Engineer: The target is an HTH araC/xylS-type domain-containing protein from Bradyrhizobium, possibly just one domain of it: MIWATIGKRNARAAAGLSERYVNELLFEAGASFTTRLTELRLRKAADLLAHRAGRISDIAFACGFNDLSYFNRCFRRRFGLTPTAARGK

The starting minibinder is: LRAQISRAIDAALVVLEDDEGKLSGIERLNREDPKGWFGLILRIAPIVQRAREAGLPPDAAEVARAVDETLA

Modelled complex:
């Protein structure tokens, strides 16, 4: 049971937690993870674009993006410019 | 508890920063088995907490092993 694996160091806090609260934490943690992973990948891509030649699609895929259109939208939303513009210094 | 979970997520991302294969693996786990993914985070949290109490960075090998065992 996933709830039985709550860490021993947090046993006192875990003993006082409702199932609803634990589910809320799961949802929040999952959303936070997704946001942080995307940020990590975008920062890696921006760094590679600034320092490495090659196709923008290859850089996006190397950073874990599987959809170039999605990568372009996320990159522009995050940095305010297109991947091509970021490469131009 | 939120802070501990947040630090565990950060530790996993730092340890795996250069291993896109494993990052994709835990991303897939989060999407397809969110309870299993949360279980992994709860395994990492005490590793991070013990290191923090000792004034040390989280043990990268312990974190990586938890990830590897979960993805196996």
């Amino acid at each position: 049971m996933i709830w039985a694996t709550i860490g021993k160091r947090n046993a006192r806090a875990a003993a006082g937690l409702s199932e609803r609260y634990v589910n809320e934490l799961l949802f929040e943690a999952g959303a936070s993870f997704t946001t942080r992973l995307t940020e990590l990948r975008l920062r890696k891509a921006a760094d590679l674009l600034a320092h490495r030649a090659g196709r923008i699609s290859d850089i996006a895929f190397a950073c874990g993006f599987n959809d170039l259109s999605y990568f372009n939208r996320c990159f522009r939303r995050r940095f305010g410019l297109t991947p091509t513009a970021a490469r131009g210094k | 508890l939120r802070a501990q979970i947040s630090r565990a997520i950060d530790a996993a991302l730092v340890v795996l920063e250069d291993d896109e294969g494993k990052l994709s693996g835990i991303e897939r786990l989060n999407r397809e088995d969110p309870k299993g993914w949360f279980g992994l985070i709860l395994r990492i949290a005490p590793i991070v907490q013990r290191a923090r109490e000792a004034g040390l960075p989280p043990d990268a090998a312990e974190v990586a092993r938890a990830v590897d065992e979960t993805l196996a």

Where do they meet?

Analyst: Every structure and binding outcome here is a computational prediction, not a measurement. The site is mostly helical. Target Leu25, Leu26, Ala29, Phe33, Leu37 and Leu40 offer a hydrophobic surface, which the binder covers with side chains from its first three helices. Alongside it, target Arg36, Arg41 and Lys44 form salt bridges with acidic binder residues.

Engineer: If R50D were made, would you call the result a stronger or weaker binder?

Analyst: Neither; predicted binding is comparable. Binder Arg50, in helix 3, rests against the similarly charged target Arg9, while aspartate finds no lasting contact. Any relief from repulsion may be offset by lost packing. The starting design remains the reference, the best so far, on which each variant is built.

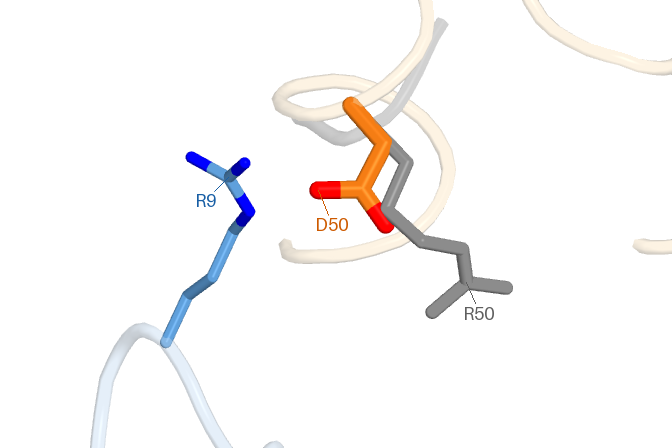
R50D beside target Arg9, with the old side chain gray, the new one orange and the target's residues blue. Only one of the repeated predictions is pictured each time, with dashes for its possible hydrogen bonds; the text follows the consensus of the predictions, so the two can differ.

Engineer: Is E27K harmful or helpful to the complex?

Analyst: Very harmful, by the prediction, so the reference stands. Binder Glu27, in helix 2, lies against target Leu37 and forms a salt bridge with target Arg41. The lysine variant cannot be placed reliably, plausibly because an attraction to that arginine becomes a repulsion.

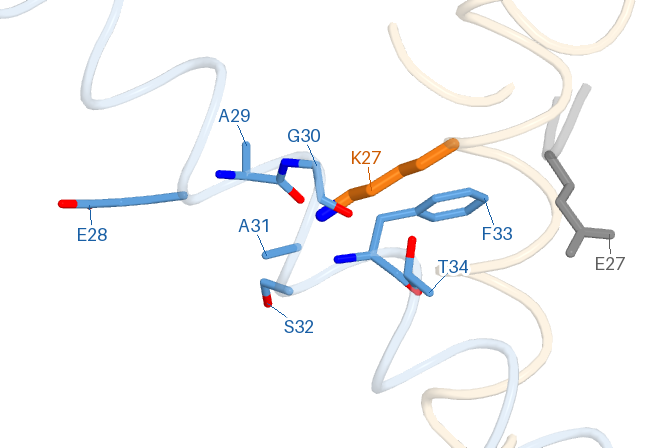
E27K laid onto the reference pose, with target residues Glu28 through Thr34.

Engineer: Does L1M/L13F/L23V leave affinity intact?

Analyst: No, predicted affinity drops sharply, and none is kept. In the reference, binder Leu1 touches target Leu25, binder Leu13 sits among target Phe33, Arg36 and Leu37, and binder Leu23 also meets that Leu37. The variant has no dependable pose. Phenylalanine may crowd the site while valine falls short, but their effects cannot be separated.

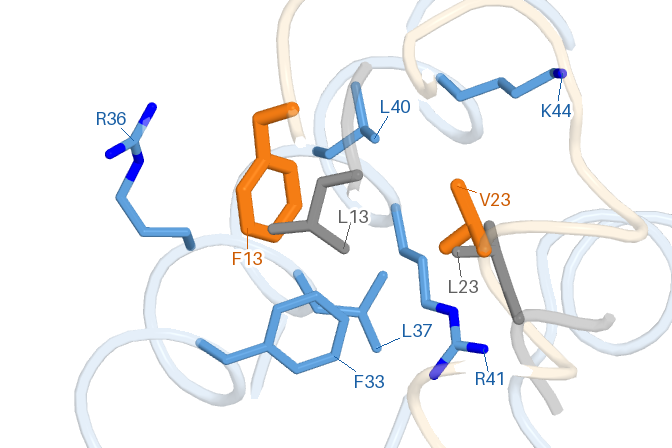
L13F and L23V with target Phe33, Arg36, Leu37 and Leu40.

Engineer: Does D10E/E20D/L23A weaken or strengthen binding?

Analyst: It greatly weakens modelled binding and is dropped. Binder Glu10 touches target Arg36 without the salt bridge aspartate makes. Binder Asp20 loses the glutamate's bridges to target Arg41 and Lys44, though binder Ala23 still meets target Leu37. The pose shifts, and despite some new contacts, binder Ser6 loses its hydrogen bonds to target Arg36. Charge is conserved, so side-chain reach probably matters.

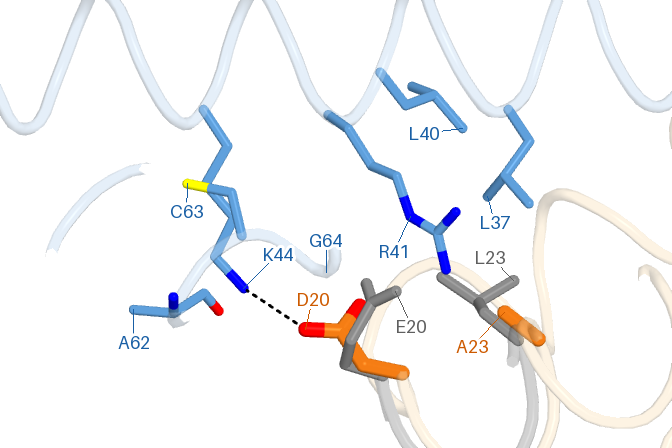
E20D and L23A with target Leu37, Arg41, Lys44, Cys63 and Gly64.

Engineer: G36R: good idea or bad idea for binding?

Analyst: Good idea; predicted affinity rises, and this becomes the reference. Binder position 36, in helix 3, has no lasting target contact as either residue. Elsewhere, binder Asn30 gains a hydrogen bond to the backbone of target Gly30, and binder Leu42 reaches target Ile2. Replacing a flexible glycine may steady the helix, an indirect benefit.

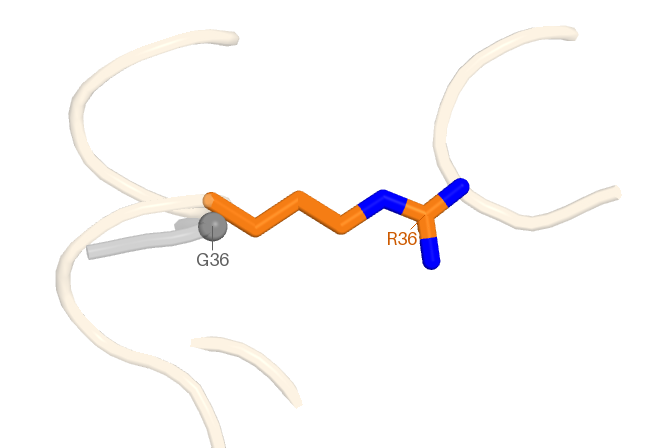
G36R, with no target residue near enough to be drawn.

Engineer: Would you expect R2K to help the binder engage the target?

Analyst: No, modelled engagement seems unaffected, so the binder keeps Arg2. Either residue at this helix 1 position lies against target Leu25 and pairs with target Glu28, as suits a long, positive side chain. Binder Leu42 loses its contact with target Ile2 at no evident cost.

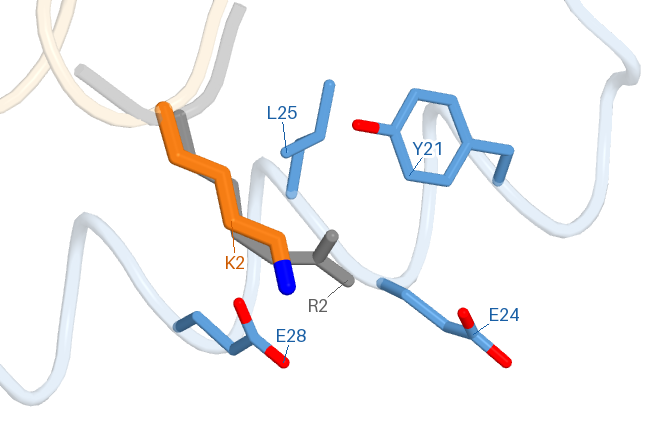
R2K with target Tyr21, Glu24, Leu25 and Glu28.

Engineer: Would E17K/N30L/A60P make a stronger or weaker binder?

Analyst: Stronger, as predicted, and all three enter the reference. Binder Lys17, in a loop, retains the contact with target Leu40 and the backbone hydrogen bond to target Lys44. In helix 2, binder Asn30 hydrogen-bonds to target Gly30 and Thr34 and touches target Phe33; leucine simply rests on that glycine. Binder position 60, in helix 4, has no steady contact either way. Leucine may suit the exposed surface at a glycine, but the contacts don't clearly explain the gain or single out a substitution.

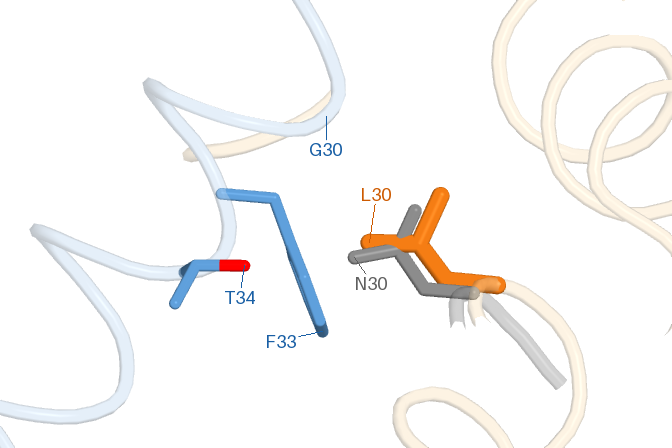
N30L with target Gly30, Phe33 and Thr34.

Engineer: Is R2N/I5V/A45D harmful or helpful to the complex?

Analyst: Neither; it is computed to be roughly neutral, and the reference stays. Binder Asn2 gives up the arginine's contacts with target Leu25 and Glu28, and binder Leu1 also leaves that leucine. Binder position 5 only grazes target Ala29 before and after, while position 45 stays uninvolved. The salt bridge to target Glu28 therefore looks dispensable.

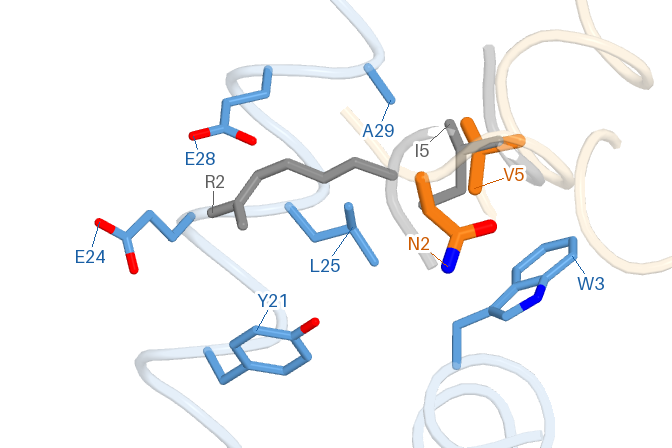
R2N and I5V with target Leu25, Glu28 and Ala29.

Engineer: Does affinity survive L1Y/E27L/F38L intact?

Analyst: No, expected affinity falls steeply, so these are discarded. Binder Tyr1 adds a contact with target Trp3. Binder Leu27 meets target Phe33 and Leu37 but cannot pair with target Arg41. In helix 3, binder Leu38 keeps target Leu25 and Leu26 but loses target Ala29. Binder Lys17 also lets go of target Leu40 and Lys44. New contacts elsewhere apparently cannot make up for these losses.

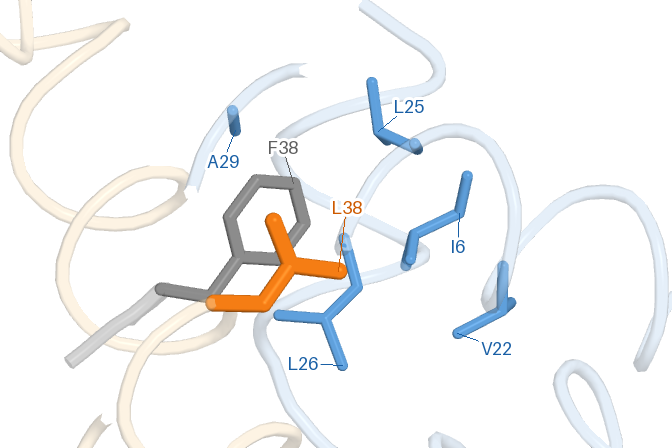
F38L with target Val22, Leu25, Leu26 and Ala29.

Engineer: Does L13E/E27W/F38V weaken or strengthen binding?

Analyst: It severely weakens predicted binding, leaving the reference unchanged. No trustworthy pose emerges, so the new contacts are unknown. Possible causes are a charge at binder position 13 facing target Phe33 and Leu37, removal of the acid that pairs with target Arg41, and a smaller side chain over target Leu25, Leu26 and Ala29.

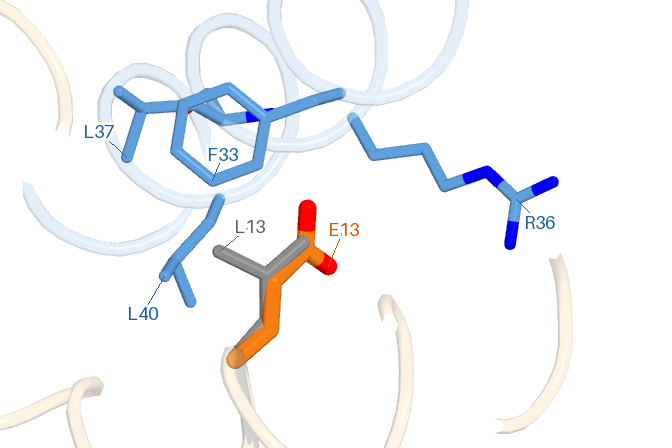
L13E laid onto the reference pose, with target Phe33, Arg36, Leu37 and Leu40.

Engineer: And L13E alone: good idea or bad?

Analyst: Bad idea; computed binding drops a long way, and the binder keeps Leu13. Glutamate at this helix 1 position gains a salt bridge with target Arg36 but abandons target Phe33 and Leu37. Binder Ser6 also loses its backbone hydrogen bond to that arginine. This isolated change suggests that hydrophobic packing here is worth more than another charge pair.

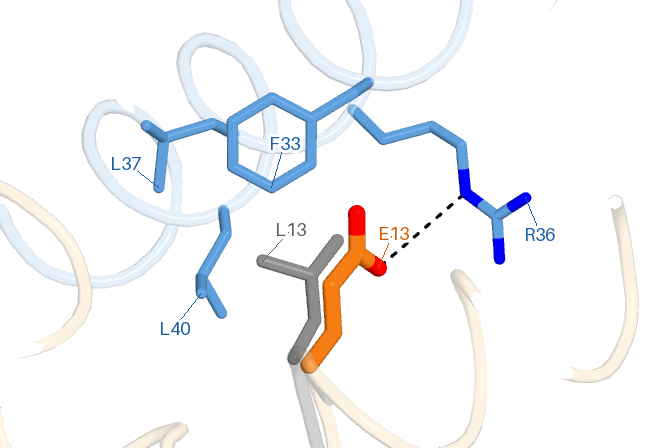
L13E with target Phe33, Arg36, Leu37 and Leu40.

Engineer: Would you expect E27D to help engagement?

Analyst: No, it is predicted to hinder it, so binder Glu27 stays. Aspartate retains both the contact with target Leu37 and the salt bridge with target Arg41, so the contacts don't explain the decline. The shorter side chain may make them with poorer geometry.

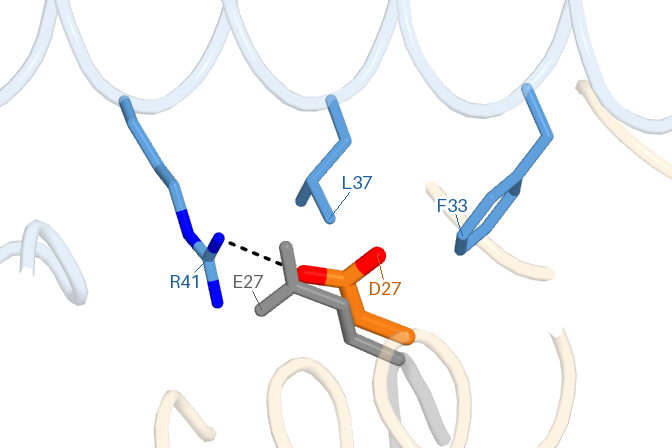
E27D with target Phe33, Leu37 and Arg41.

Engineer: With Q4Y/K17Y/F38Y, would you call the binder stronger or weaker?

Analyst: Much weaker in the prediction, and nothing carries forward. Binder position 4 has no lasting contact either way, and binder Tyr17 keeps the lysine's contacts while adding packing against target Lys44. Binder Tyr38 holds target Leu26 but loses target Leu25 and Ala29, and binder Ser6 loses its backbone hydrogen bond to target Arg36. A hydroxyl at position 38 may fit that nonpolar patch poorly, though no variant isolates it.

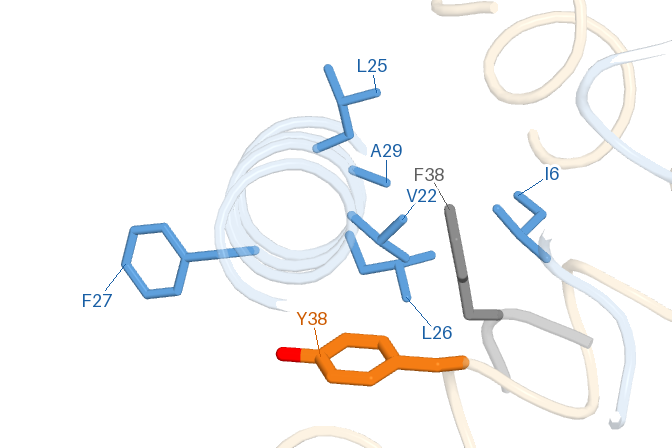
F38Y with target Val22, Leu25, Leu26 and Ala29.

Engineer: Is L1Q/A3P/S6H harmful or helpful to the complex?

Analyst: Helpful, as modelled, and this becomes the reference. In helix 1, binder Ser6 hydrogen-bonds only to target Arg36; histidine bonds to both target Ser32 and Arg36 and lies against the arginine. Binder Gln1 gives up the leucine's contact with target Leu25, and binder position 3 stays off the interface. The larger polar ring is a plausible contributor, but the gain belongs to the three together.

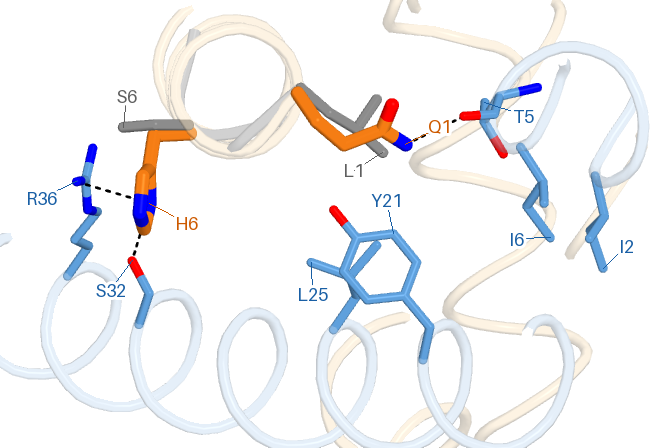
L1Q and S6H with target Leu25, Ser32 and Arg36.

Engineer: Does L13I/L23S/F38L leave affinity intact?

Analyst: No, predicted affinity drops, and the reference holds. Binder Ile13 keeps target Phe33, Arg36 and Leu37 but misses target Leu40, which leucine reaches in this reference. Binder Ser23 only brushes target Leu37 and Arg41, and binder Leu38 loses target Val22 and Ala29. Thinner hydrophobic coverage at these positions probably outweighs the packing gained elsewhere.

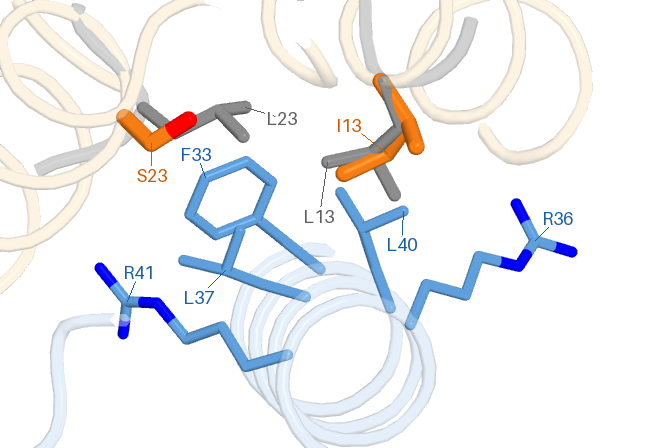
L13I and L23S, with the old binder laid onto the new pose, beside target Phe33, Arg36, Leu37, Leu40 and Arg41.

Engineer: Does E27W/L42V/R43W weaken or strengthen binding?

Analyst: It weakens computed binding and is not adopted. Binder Trp27 spreads over target Phe33, Thr34 and Leu37 but forfeits the salt bridge with target Arg41. Binder Val42 meets target Trp3 and Ile6, where leucine only skims target Ile2, and binder position 43 remains uninvolved. Extra packing seems a poor exchange for the glutamate, although the other substitutions may contribute.

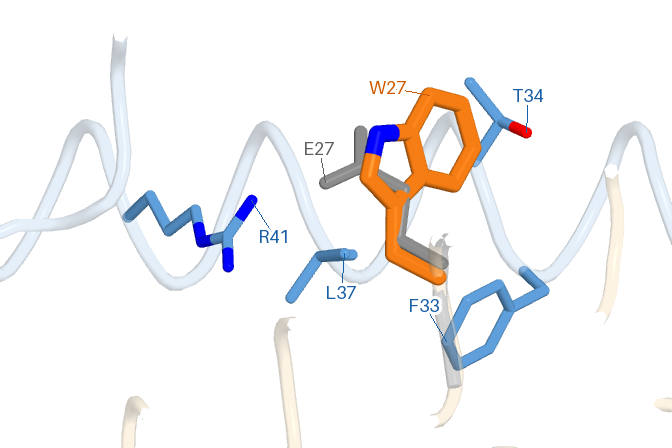
E27W with target Phe33, Thr34, Leu37 and Arg41.

Engineer: Which design is best overall?

Analyst: The one carrying L1Q/A3P/S6H/E17K/N30L/G36R/A60P. It is predicted to bind far better than the start, with a confidently modelled interface. Its sequence is: QRPQIHRAIDAALVVLKDDEGKLSGIERLLREDPKRWFGLILRIAPIVQRAREAGLPPDPAEVARAVDETLA

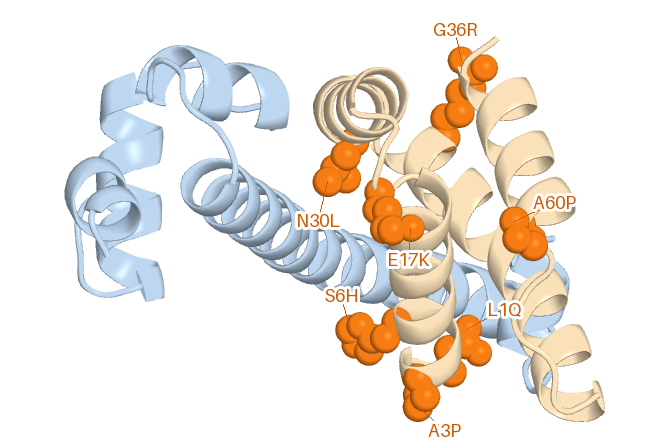
The whole final complex, with the target pale blue, the binder pale orange and side chains that differ from the start as orange spheres.

Engineer: What does this target want from a binder?

Analyst: The predictions favor a closely fitted hydrophobic face bordered by acids. Binder Ile9, Leu13, Leu23, Ile26 and Trp37 cover the surface around target Phe33 and Leu37, while binder Phe38 spans target Val22, Leu25, Leu26 and Ala29. Binder Asp10 pairs with target Arg36, binder Glu20 with target Arg41 and Lys44, and binder Glu27 with target Arg41. Single substitutions support binder Leu13 and Glu27; the case for binder Asp10, Glu20, Leu23 and Phe38 rests on combined changes.

They also favor arginine over glycine at binder position 36, away from the interface. Binder His6 and Leu30 belong to favorable combinations, without individual credit, while the contacts at binder positions 1, 2 and 50 appear expendable.

They disfavor burying an acid at binder position 13, shortening the interface glutamates, replacing Glu27 with a positive or hydrophobic residue, and combinations that shrink Leu23 or replace Phe38. Keep both the chemistry and the reach of those side chains.